The target, a DUF35 domain-containing protein from Bacteria, sets a mixed chemical problem. Its binding site is built mainly of strands that show aliphatic and aromatic side chains, but histidines and arginines are scattered among them and in the neighboring loops. A binder must cover the greasy patches without stranding polar groups, and must place any charge with care. The minibinder studied here meets the site with two helices and four strands. Both the structures and the outcomes below are computed, not measured: the effect of each sequence change is inferred from how a structure prediction model rates the interface. Each round applies one or more swaps to the best design so far.

Target sequence: MTTQTALREDTFRETPDGFTLLASRCHHCGHVSFPPATLCVACRAEALKPIDLGGRAELLCSTTVHMPSEHFAAGYTVGYVTMPGGQRIFTPLAPADDTPLTPGMPLKLEIAAMWQDDGTDIVAHRFVPDPA

Starting binder sequence: GKKIEVKEIDLEFKQDENNDLKLTSMKINGKEQDMKKVKEEFKKIYSFGDFLLSFYMNSPKDIPAYEMKPEFEDKILRVKIYYIYN

Here is the predicted structure of the unmutated complex.
């Protein structure tokens, strides 16, 4: 049984060209927030509209987490990526074998099962190397 | 009226030769924290990755806003965490 639910609602959607991350754009000052917000961090207005951030990014930095967490064994990778609009997103990363993560490398969005609760896959965004 | 509180956390990490990020500085609302006490508390928490991942995975849905603003240069990662409570 492969029932799926998102870890955070309204952070991604599927398009004909693949998945995109979703953010909020403030109508008052233009600030873009990720994850989507109901209050603008910059100007405190409550007039925010969803926008697409896309599914491509560049690696800003990464680190290996050497202690296990509730859902992940030690050795998993997290980091920041820069989206085409300049937004910097904290994200799990899934490096490929023989492809070390280097700053500036191109990455692509995946929506993947991160763990399972009672037969339900919990899905969330991650970024992986985007081969040329 | 509605009460809004703002919290700003400034973190600095230094990246080592294995690409591991090690916390070197923390400020809360501009106040520098005693790093010996911070590092002792983090030994009780499974990892720095869990701390940052917790903001990504477990932030309450009733928080009106938050943002993590990283800058990375010369093997130093600086992260400003800025969030608003009701």
């Amino acid at each position: 049984m492969t029932t799926q639910t998102a870890l955070r609602e309204d952070t991604f959607r599927e398009t004909p060209d693949g998945f995109t991350l979703l953010a909020s754009r403030c109508h008052h000052c233009g600030h873009v927030s990720f994850p989507p917000a109901t209050l603008c961090v910059a100007c405190r207005a409550e007039a925010l509209k969803p926008i697409d951030l896309g599914g491509r990014a560049e690696l800003l930095c990464s680190t290996t987490v050497h202690m296990p967490s509730e859902h992940f064994a030690a050795g998993y990778t997290v980091g920041y990526v820069t989206m085409p609009g300049g937004q910097r997103i904290f994200t799990p990363l899934a490096p490929a074998d023989d492809t070390p993560l280097t700053p500036g490398m191109p990455l692509k969005l995946e929506i993947a099962a991160m763990w399972q609760d009672d037969g339900t896959d919990i899905v969330a965004h991650r970024f992986v190397p985007d081969p040329a | 009226g509605k009460k809004i509180e703002v919290k700003e956390i400034d973190l600095e990490f230094k990246q080592d030769e294995n690409n591991d990020l090690k916390l070197t500085s923390m400020k809360i609302n501009g106040k520098e924290q005693d790093m010996k006490k911070v590092k002792e508390e983090f030994k009780k928490i499974y990892s720095f990755g869990d701390f940052l991942l917790s903001f990504y995975m477990n932030s309450p849905k009733d928080i009106p806003a938050y943002e993590m603003k990283p800058e990375f240069e010369d093997k130093i990662l600086r992260v400003k965490i800025y969030y608003i409570y009701n």

### Round 1: p.Asn19Phe + p.Ser59Asn + p.Tyr82Leu

These swaps fall in strand 2, in a loop and in strand 4 of the binder. Together they leave predicted binding unchanged, and the starting design stays the best so far. Phe19 does no more than Asn19 did, grazing the target's Cys61 strand at Ser62 and Thr63. Asn59 loses the hydrogen bond that Ser59 makes to the target's Arg8, and Leu82 loses the packing of Tyr82 on the target's Val41. Binder Phe48 gains contacts with the target's Thr63 and Tyr80, which may offset these losses.

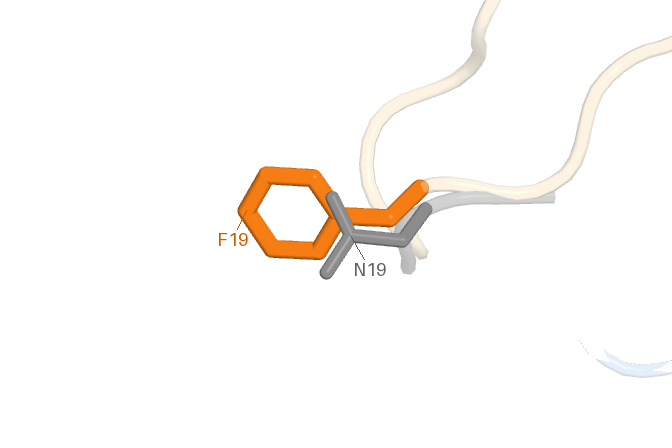
Close-up of p.Asn19Phe, with the old side chain in gray and the new one in orange; no target residue, which would be blue, is close enough to be drawn. Each close-up shows one of several predicted models, with close polar atoms joined by dashes; the text goes by what most predictions agree on, which may be fewer bonds.

### Round 2: p.Ile45Asn + p.Asp62Lys + p.Tyr82Thr

With these two loop swaps and one in strand 4, predicted binding is improved, and all three are carried forward. Neither position 45 nor position 62 of the binder has a steady target contact before or after. Thr82 still packs on the target's Val41, as Tyr82 did, so a smaller side chain is enough to keep that contact. Binder Leu53 also gains packing on the target's Val78. The contacts do not show which swap matters, and the gain belongs to the set.

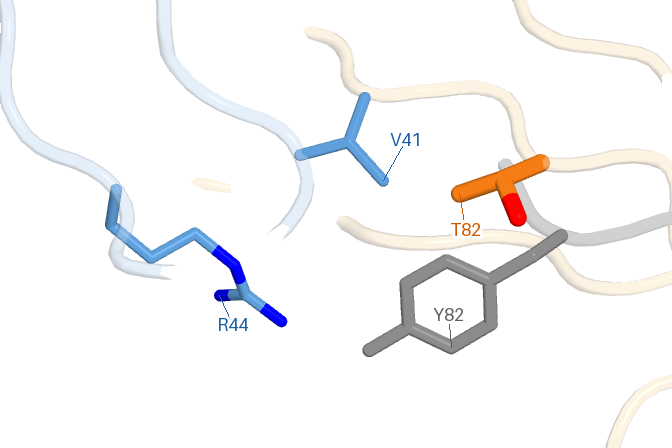
Close-up of p.Tyr82Thr, with the target's Val41 and Arg44.

### Round 3: p.Leu52Ile + p.Pro64Tyr + p.Met68Leu

This set touches helix 2, a loop and strand 3 of the binder, and is predicted to destabilize the complex by a large margin. The best design so far is unchanged. Ile52 keeps its packing on the target's Phe90 but loses Tyr80. Tyr64 packs on the target's Leu39 and keeps a backbone-to-backbone hydrogen bond with Thr38, though the one with Leu39 goes. Leu68 gives up the packing of Met68 on Phe90. Contacts thin out at several points at once, so no single swap can be blamed.

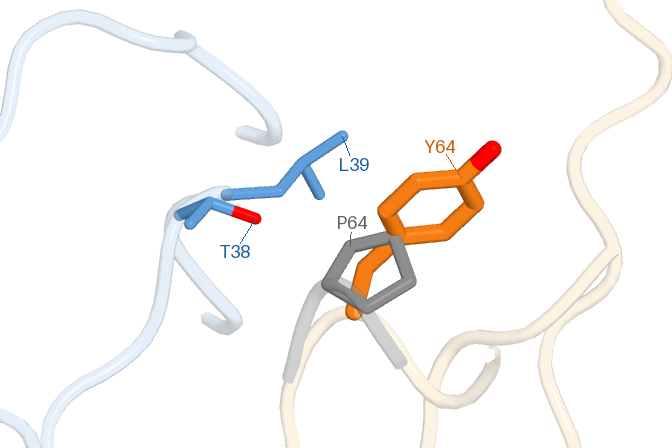
Close-up of p.Pro64Tyr, with the target's Thr38 and Leu39.

### Round 4: p.Asp20Asn + p.Phe48Leu + p.Pro70His

Here the swaps lie in strand 2, helix 2 and strand 3, and predicted affinity decreases sharply; none is kept. Beforehand, binder Phe48 packs on the target's Thr63 and Tyr80. Pro70 packs on the target's Tyr80 and Arg88, and its backbone hydrogen-bonds to Arg88. Asp20 has no steady contact. Afterwards the model no longer places the binder reliably, so the new contacts cannot be read and the cause stays open among the three.

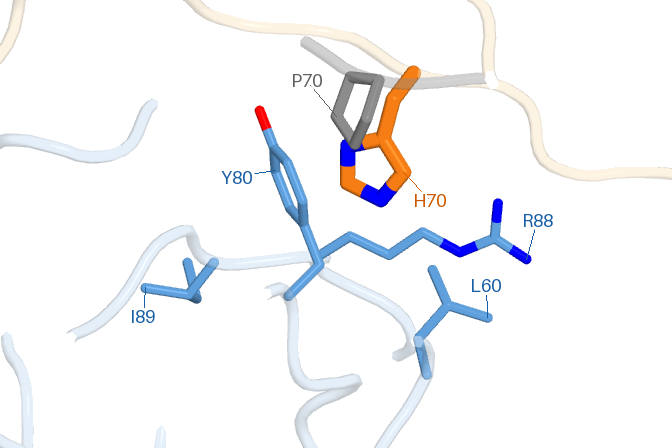
Close-up of p.Pro70His, with the target's Leu60, Tyr80, Arg88 and Ile89.

### Round 5: p.Asp20Pro + p.Glu67Arg + p.Thr82Asn

Predicted binding is reduced by this combination, which changes one residue in each of strands 2, 3 and 4, and the best design so far stands. Glu67 of the binder hydrogen-bonds to the target's His31 and packs on Val41. Arg67 still packs on both but makes no hydrogen bond. Asn82 holds Val41 more loosely than Thr82 does, and Pro20 only grazes Thr63. Replacing an acid with a base beside a histidine may be part of the cost, but the other two swaps cannot be cleared.

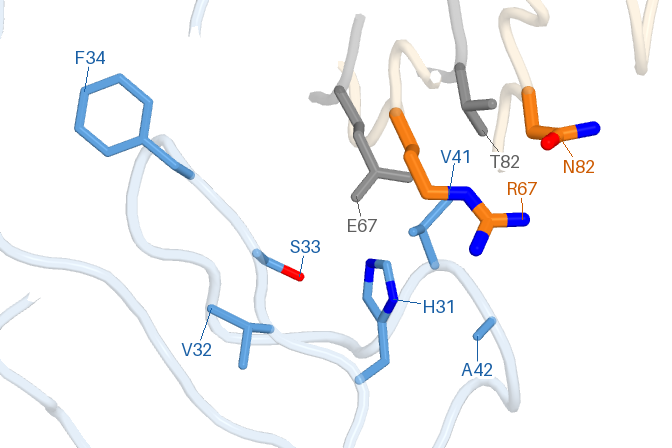
Close-up of p.Glu67Arg and p.Thr82Asn, with the target's His31, Val32, Ser33, Phe34, Val41 and Ala42.

### Round 6: p.Tyr56Ser

A single swap in helix 2 puts serine in place of a large aromatic residue, and predicted affinity decreases. Tyrosine is retained. Tyr56 of the binder packs on the target's Leu7, Phe90 and His125 and hydrogen-bonds to His125. Ser56 keeps only Phe90, packing on it and hydrogen-bonding to its backbone. New hydrogen bonds appear elsewhere, including one from binder Asp20 to the target's His66, while Leu53 and Thr82 lose packing. The drop therefore comes with several shifts, not just the loss of the ring.

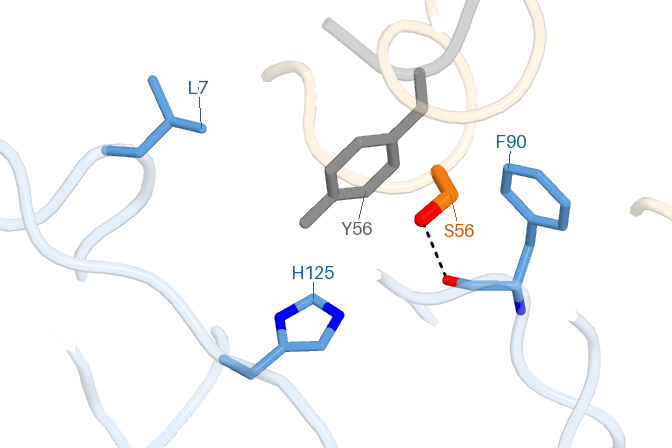
Close-up of p.Tyr56Ser, with the target's Leu7, Phe90 and His125.

### Round 7: p.Ile84Gln

Swapping this strand 4 isoleucine for glutamine leaves predicted binding unchanged, so Ile84 remains. The isoleucine packs on the target's Leu39 and Val41. Gln84 packs on both and on Arg44 as well, and its side chain hydrogen-bonds to the backbone of Val41. Glutamine is long enough to cover the same patch while adding a polar contact, which may be why the change is tolerated. A backbone hydrogen bond between binder Pro64 and the target's Thr38 is lost.

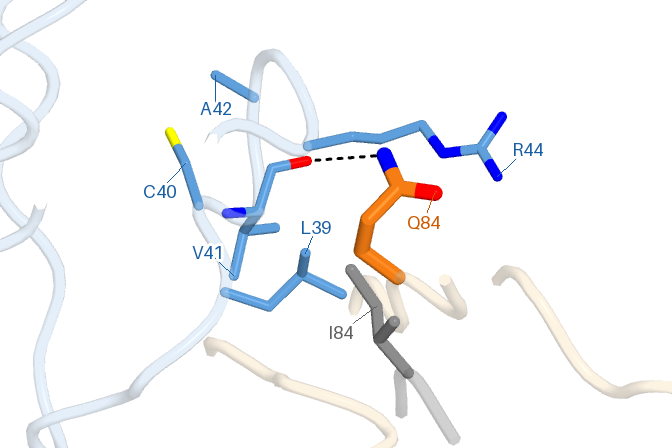
Close-up of p.Ile84Gln, with the target's Leu39, Cys40, Val41, Ala42 and Arg44.

### Round 8: p.Ser59Pro

In the loop after helix 2, proline replaces serine with no real change in predicted affinity, and the swap is not carried forward. Ser59 of the binder hydrogen-bonds to the target's Arg8; Pro59, which has no polar side chain, packs against it instead. Binder Gln15, Asn19 and Asp20 gain hydrogen bonds to the target, and Leu53 loses its packing on Val78. One polar contact at the edge of the site appears replaceable.

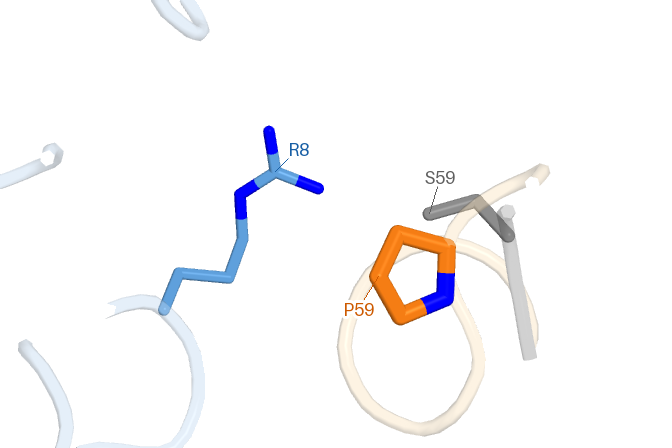
Close-up of p.Ser59Pro, with the target's Arg8.

### Round 9: p.Asp20Lys + p.Leu52Ile + p.Leu53Val

One strand 2 swap and two neighboring helix 2 swaps are together predicted to destabilize the complex, and the best design so far is kept. Lys20, like Asp20, has no steady target contact. Ile52 again packs on the target's Phe90 but not on Tyr80. Val53 keeps all the packing of Leu53, on Tyr76, Val78 and Phe90. The loss at Tyr80 may contribute, since isoleucine branches closer to the backbone than leucine, but the three swaps are not separated.

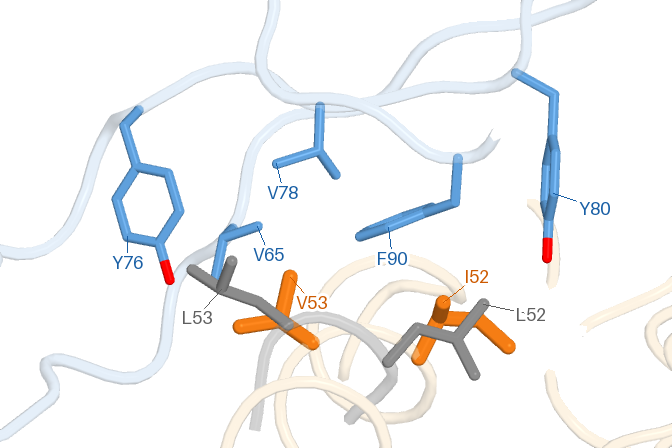
Close-up of p.Leu52Ile and p.Leu53Val, with the target's Val65, Tyr76, Val78, Tyr80 and Phe90.

### Round 10: p.Tyr56Arg + p.Met57Ala + p.Ser59Asp

Three swaps at the end of helix 2 and just beyond it leave predicted binding unchanged, and none is adopted. This is surprising, because every steady contact at these positions disappears: Tyr56 with the target's Leu7, Phe90 and His125, Met57 with Phe72 and Trp115, and Ser59 with Arg8. Hydrogen bonds appear from binder Asp20 to His66, from the backbone of Leu21 to Thr63, and from Asp50 to Ser69. Whether these make up for the losses is not something the contacts can settle.

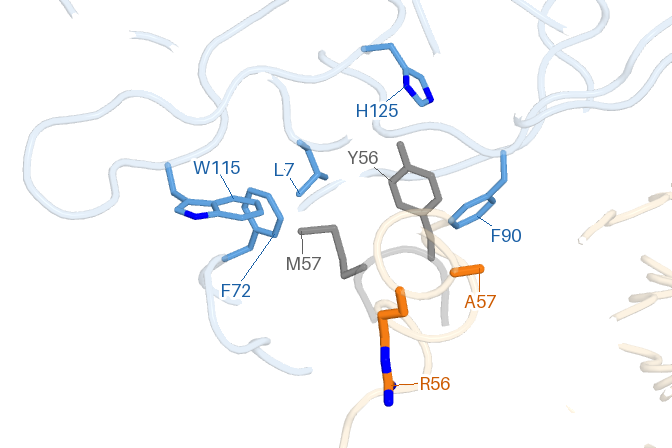
Close-up of p.Tyr56Arg and p.Met57Ala, with the target's Leu7, Phe72, Phe90, Trp115 and His125.

### Round 11: p.Met57Phe

Phenylalanine at this helix 2 position gives the same predicted affinity as methionine, which stays. Met57 of the binder packs on the target's Phe72 and Trp115. Phe57 keeps both and adds Leu7 and Pro92. More hydrophobic contact does not bring a better prediction here, and the contacts do not say why.

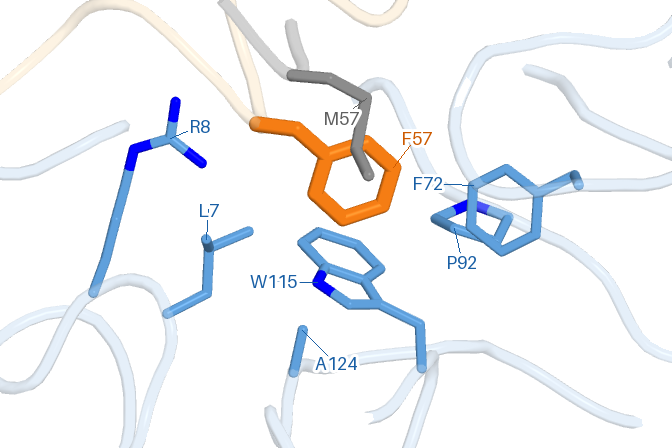
Close-up of p.Met57Phe, with the target's Leu7, Arg8, Phe72, Pro92, Trp115 and Ala124.

### Round 12: p.Phe42Gln + p.Tyr56Thr + p.Tyr66Asp

These swaps in helix 1, helix 2 and strand 3 leave predicted binding level with the best design so far, which is retained. Gln42 only grazes the target's Met67. Thr56 keeps packing on Phe90 but loses Leu7 and His125. Asp66 exchanges the packing of Tyr66 on the target's Pro35 for a salt bridge with Arg8, a natural pairing of opposite charges. That bridge may help balance the contacts lost around it.

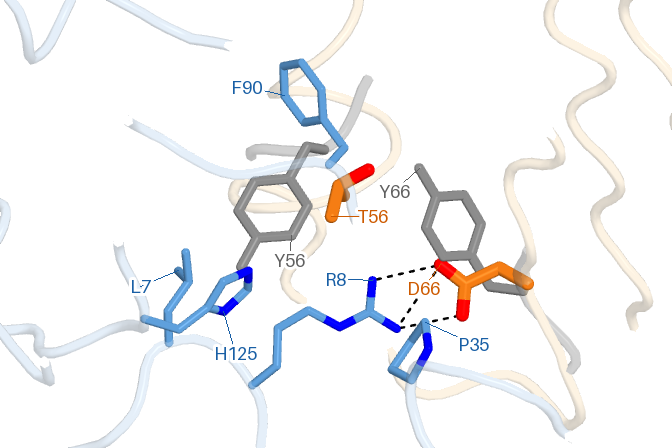
Close-up of p.Tyr56Thr and p.Tyr66Asp, with the target's Leu7, Arg8, Pro35, Phe90 and His125.

### Round 13: p.Met68Gln

Glutamine replaces methionine in strand 3, and predicted affinity increases by a large margin; Gln68 is carried forward. Met68 of the binder packs on the target's Phe90. Gln68 turns to Tyr80 instead, packing on it and hydrogen-bonding to it. As this is a lone swap, the gain can be credited to it. A likely reason is that the amide can satisfy the tyrosine's polar group, which methionine's side chain does poorly. Nearby, binder Pro70 also gains packing on the target's Leu60.

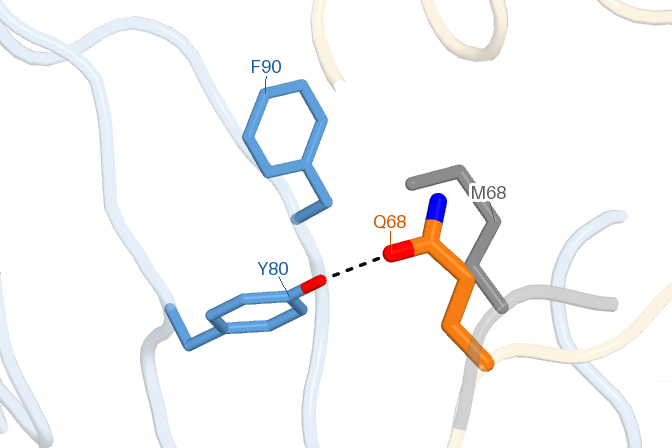
Close-up of p.Met68Gln, with the target's Tyr80 and Phe90.

### Round 14: p.Pro70Gly

Also in strand 3, proline gives way to glycine, and the swap is predicted to destabilize the complex severely. Pro70 is kept. It packs on the target's Leu60, Tyr80 and Arg88, and its backbone hydrogen-bonds to Arg88. Gly70 merely grazes Tyr80 and Arg88, and the hydrogen bond is gone. Glycine has no side chain to fill the space, which probably explains much of the loss. New contacts from binder Asp50 and Leu53 do not rescue it.

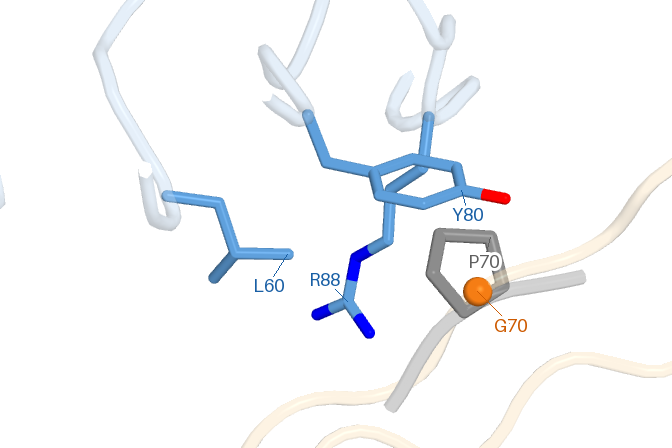
Close-up of p.Pro70Gly, with the target's Leu60, Tyr80 and Arg88.

### Round 15: p.Tyr66Arg

An arginine in place of this strand 3 tyrosine leaves predicted binding unchanged, and Tyr66 remains. Arg66 still packs on the target's Pro35, but it now sits close to Arg8, which carries the same charge. Binder Tyr56 shifts from the target's Leu7 and Pro92 toward Phe34 and Pro35. The preserved packing may offset the unfavorable pairing of charges.

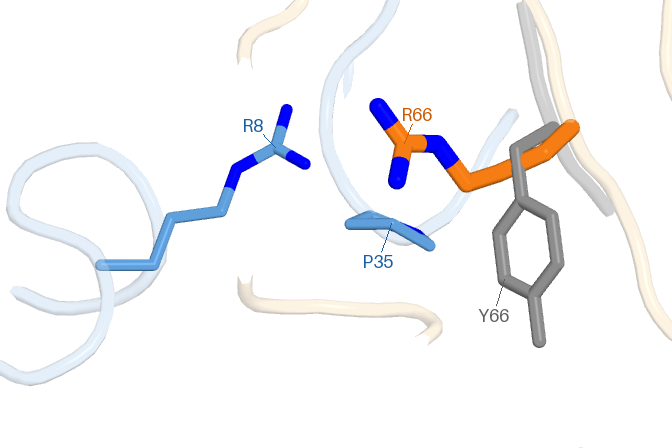
Close-up of p.Tyr66Arg, with the target's Arg8 and Pro35.

### Round 16: p.Ile4Val + p.Ala65Lys + p.Lys69Arg

With one swap in a loop and two in strand 3, predicted affinity decreases, and the set is dropped. Val4 packs on the target's Leu39, Lys65 hydrogen-bonds to Thr38, and Arg69 grazes Val41. Against these gains, binder Pro64 loses its backbone hydrogen bond with Thr38, Glu67 its packing on Val41, and Ile84 its packing on Arg44. The new contacts seem to come at the expense of established ones, though which swap is responsible is unclear.

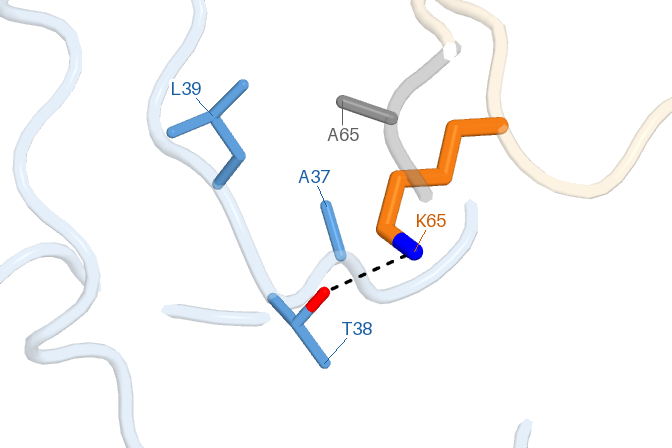
Close-up of p.Ala65Lys, with the old binder laid onto the new pose and the target's Ala37, Thr38 and Leu39.

### Round 17: p.Phe48Met

Methionine for phenylalanine in helix 2 makes no difference to predicted binding, and Phe48 stays. In the best design so far, neither residue has a steady contact with the target, which fits the flat result.

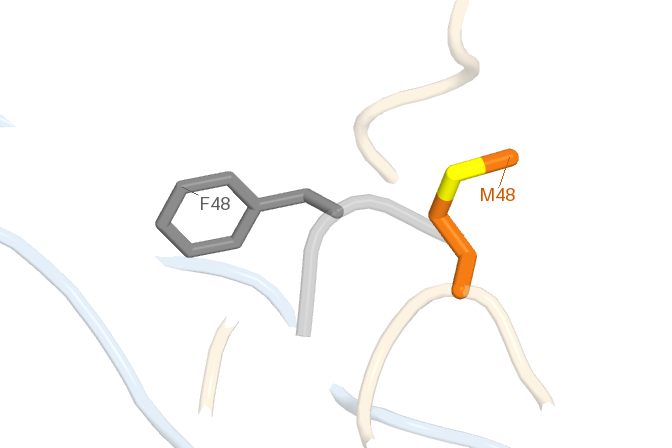
Close-up of p.Phe48Met, with the old binder laid onto the new pose; no target residue is close enough to be drawn.

### Round 18: p.Gly49His

Histidine replaces glycine in helix 2, and predicted affinity holds steady, so Gly49 is kept. Gly49 only brushes the target's Val65 and Tyr76, whereas His49 packs on Thr63, Val65, Val78 and Phe90. Binder Tyr56 meanwhile gives up Leu7, Pro92 and a hydrogen bond to the backbone of His125 for packing on Phe34 and Pro35. The losses there may cancel the gains at position 49.

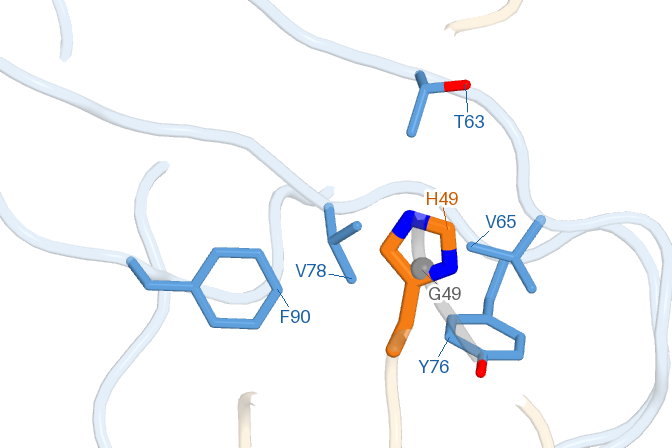
Close-up of p.Gly49His, with the target's Thr63, Val65, Tyr76, Val78 and Phe90.

### The final design

The overall best is the design from round 13. It differs from the start by p.Ile45Asn + p.Asp62Lys + p.Met68Gln + p.Tyr82Thr, and its predicted binding is greatly improved over the starting design.

Final binder sequence: GKKIEVKEIDLEFKQDENNDLKLTSMKINGKEQDMKKVKEEFKKNYSFGDFLLSFYMNSPKKIPAYEQKPEFEDKILRVKITYIYN

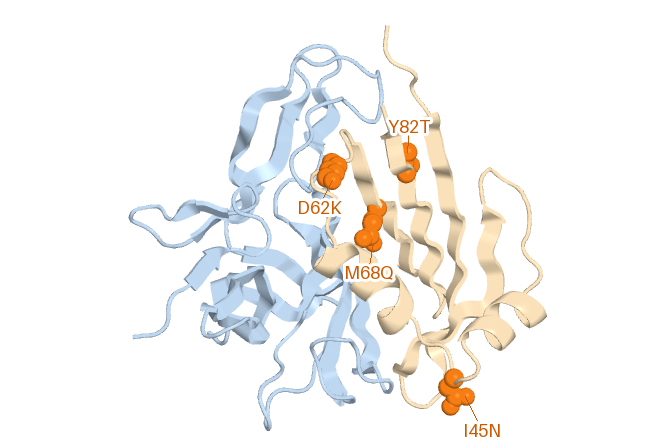
The whole final complex, with the target in pale blue, the binder in pale orange and the side chains that differ from the start as orange spheres.

### What this target wants from a binder

The predictions favor a binder whose strand 3 is matched closely to the target's Tyr80 and Arg88. Position 70 needs the compact, nonpolar bulk of proline: glycine alone is very costly, and histidine appears in a set that fails badly. Position 68 wants a polar side chain able to hydrogen-bond to Tyr80, and glutamine there gives the clearest gain. At position 67, an acid suits the target's His31; arginine appears only in a weaker set, so that lesson is tentative.

In helix 2, leucines at 52 and 53 cover the target's aromatic patch. Isoleucine at 52 occurs in two losing sets, which advises caution without proving harm. Tyr56 makes many contacts, yet only serine, tried alone, lowers the prediction; arginine and threonine pass in company. Positions 48, 57, 59, 66 and 84 tolerate the single swaps tried, so they offer room for other needs. Thr82 arrives with an improving set, but its own share is unknown.

What to avoid, on these predictions, is hollowing out position 70, and changing Asp20 without testing it alone, since all three sets that alter it do worse. Nor should added contact be taken as added affinity: phenylalanine at 57 and histidine at 49 both touch more of the target and gain nothing.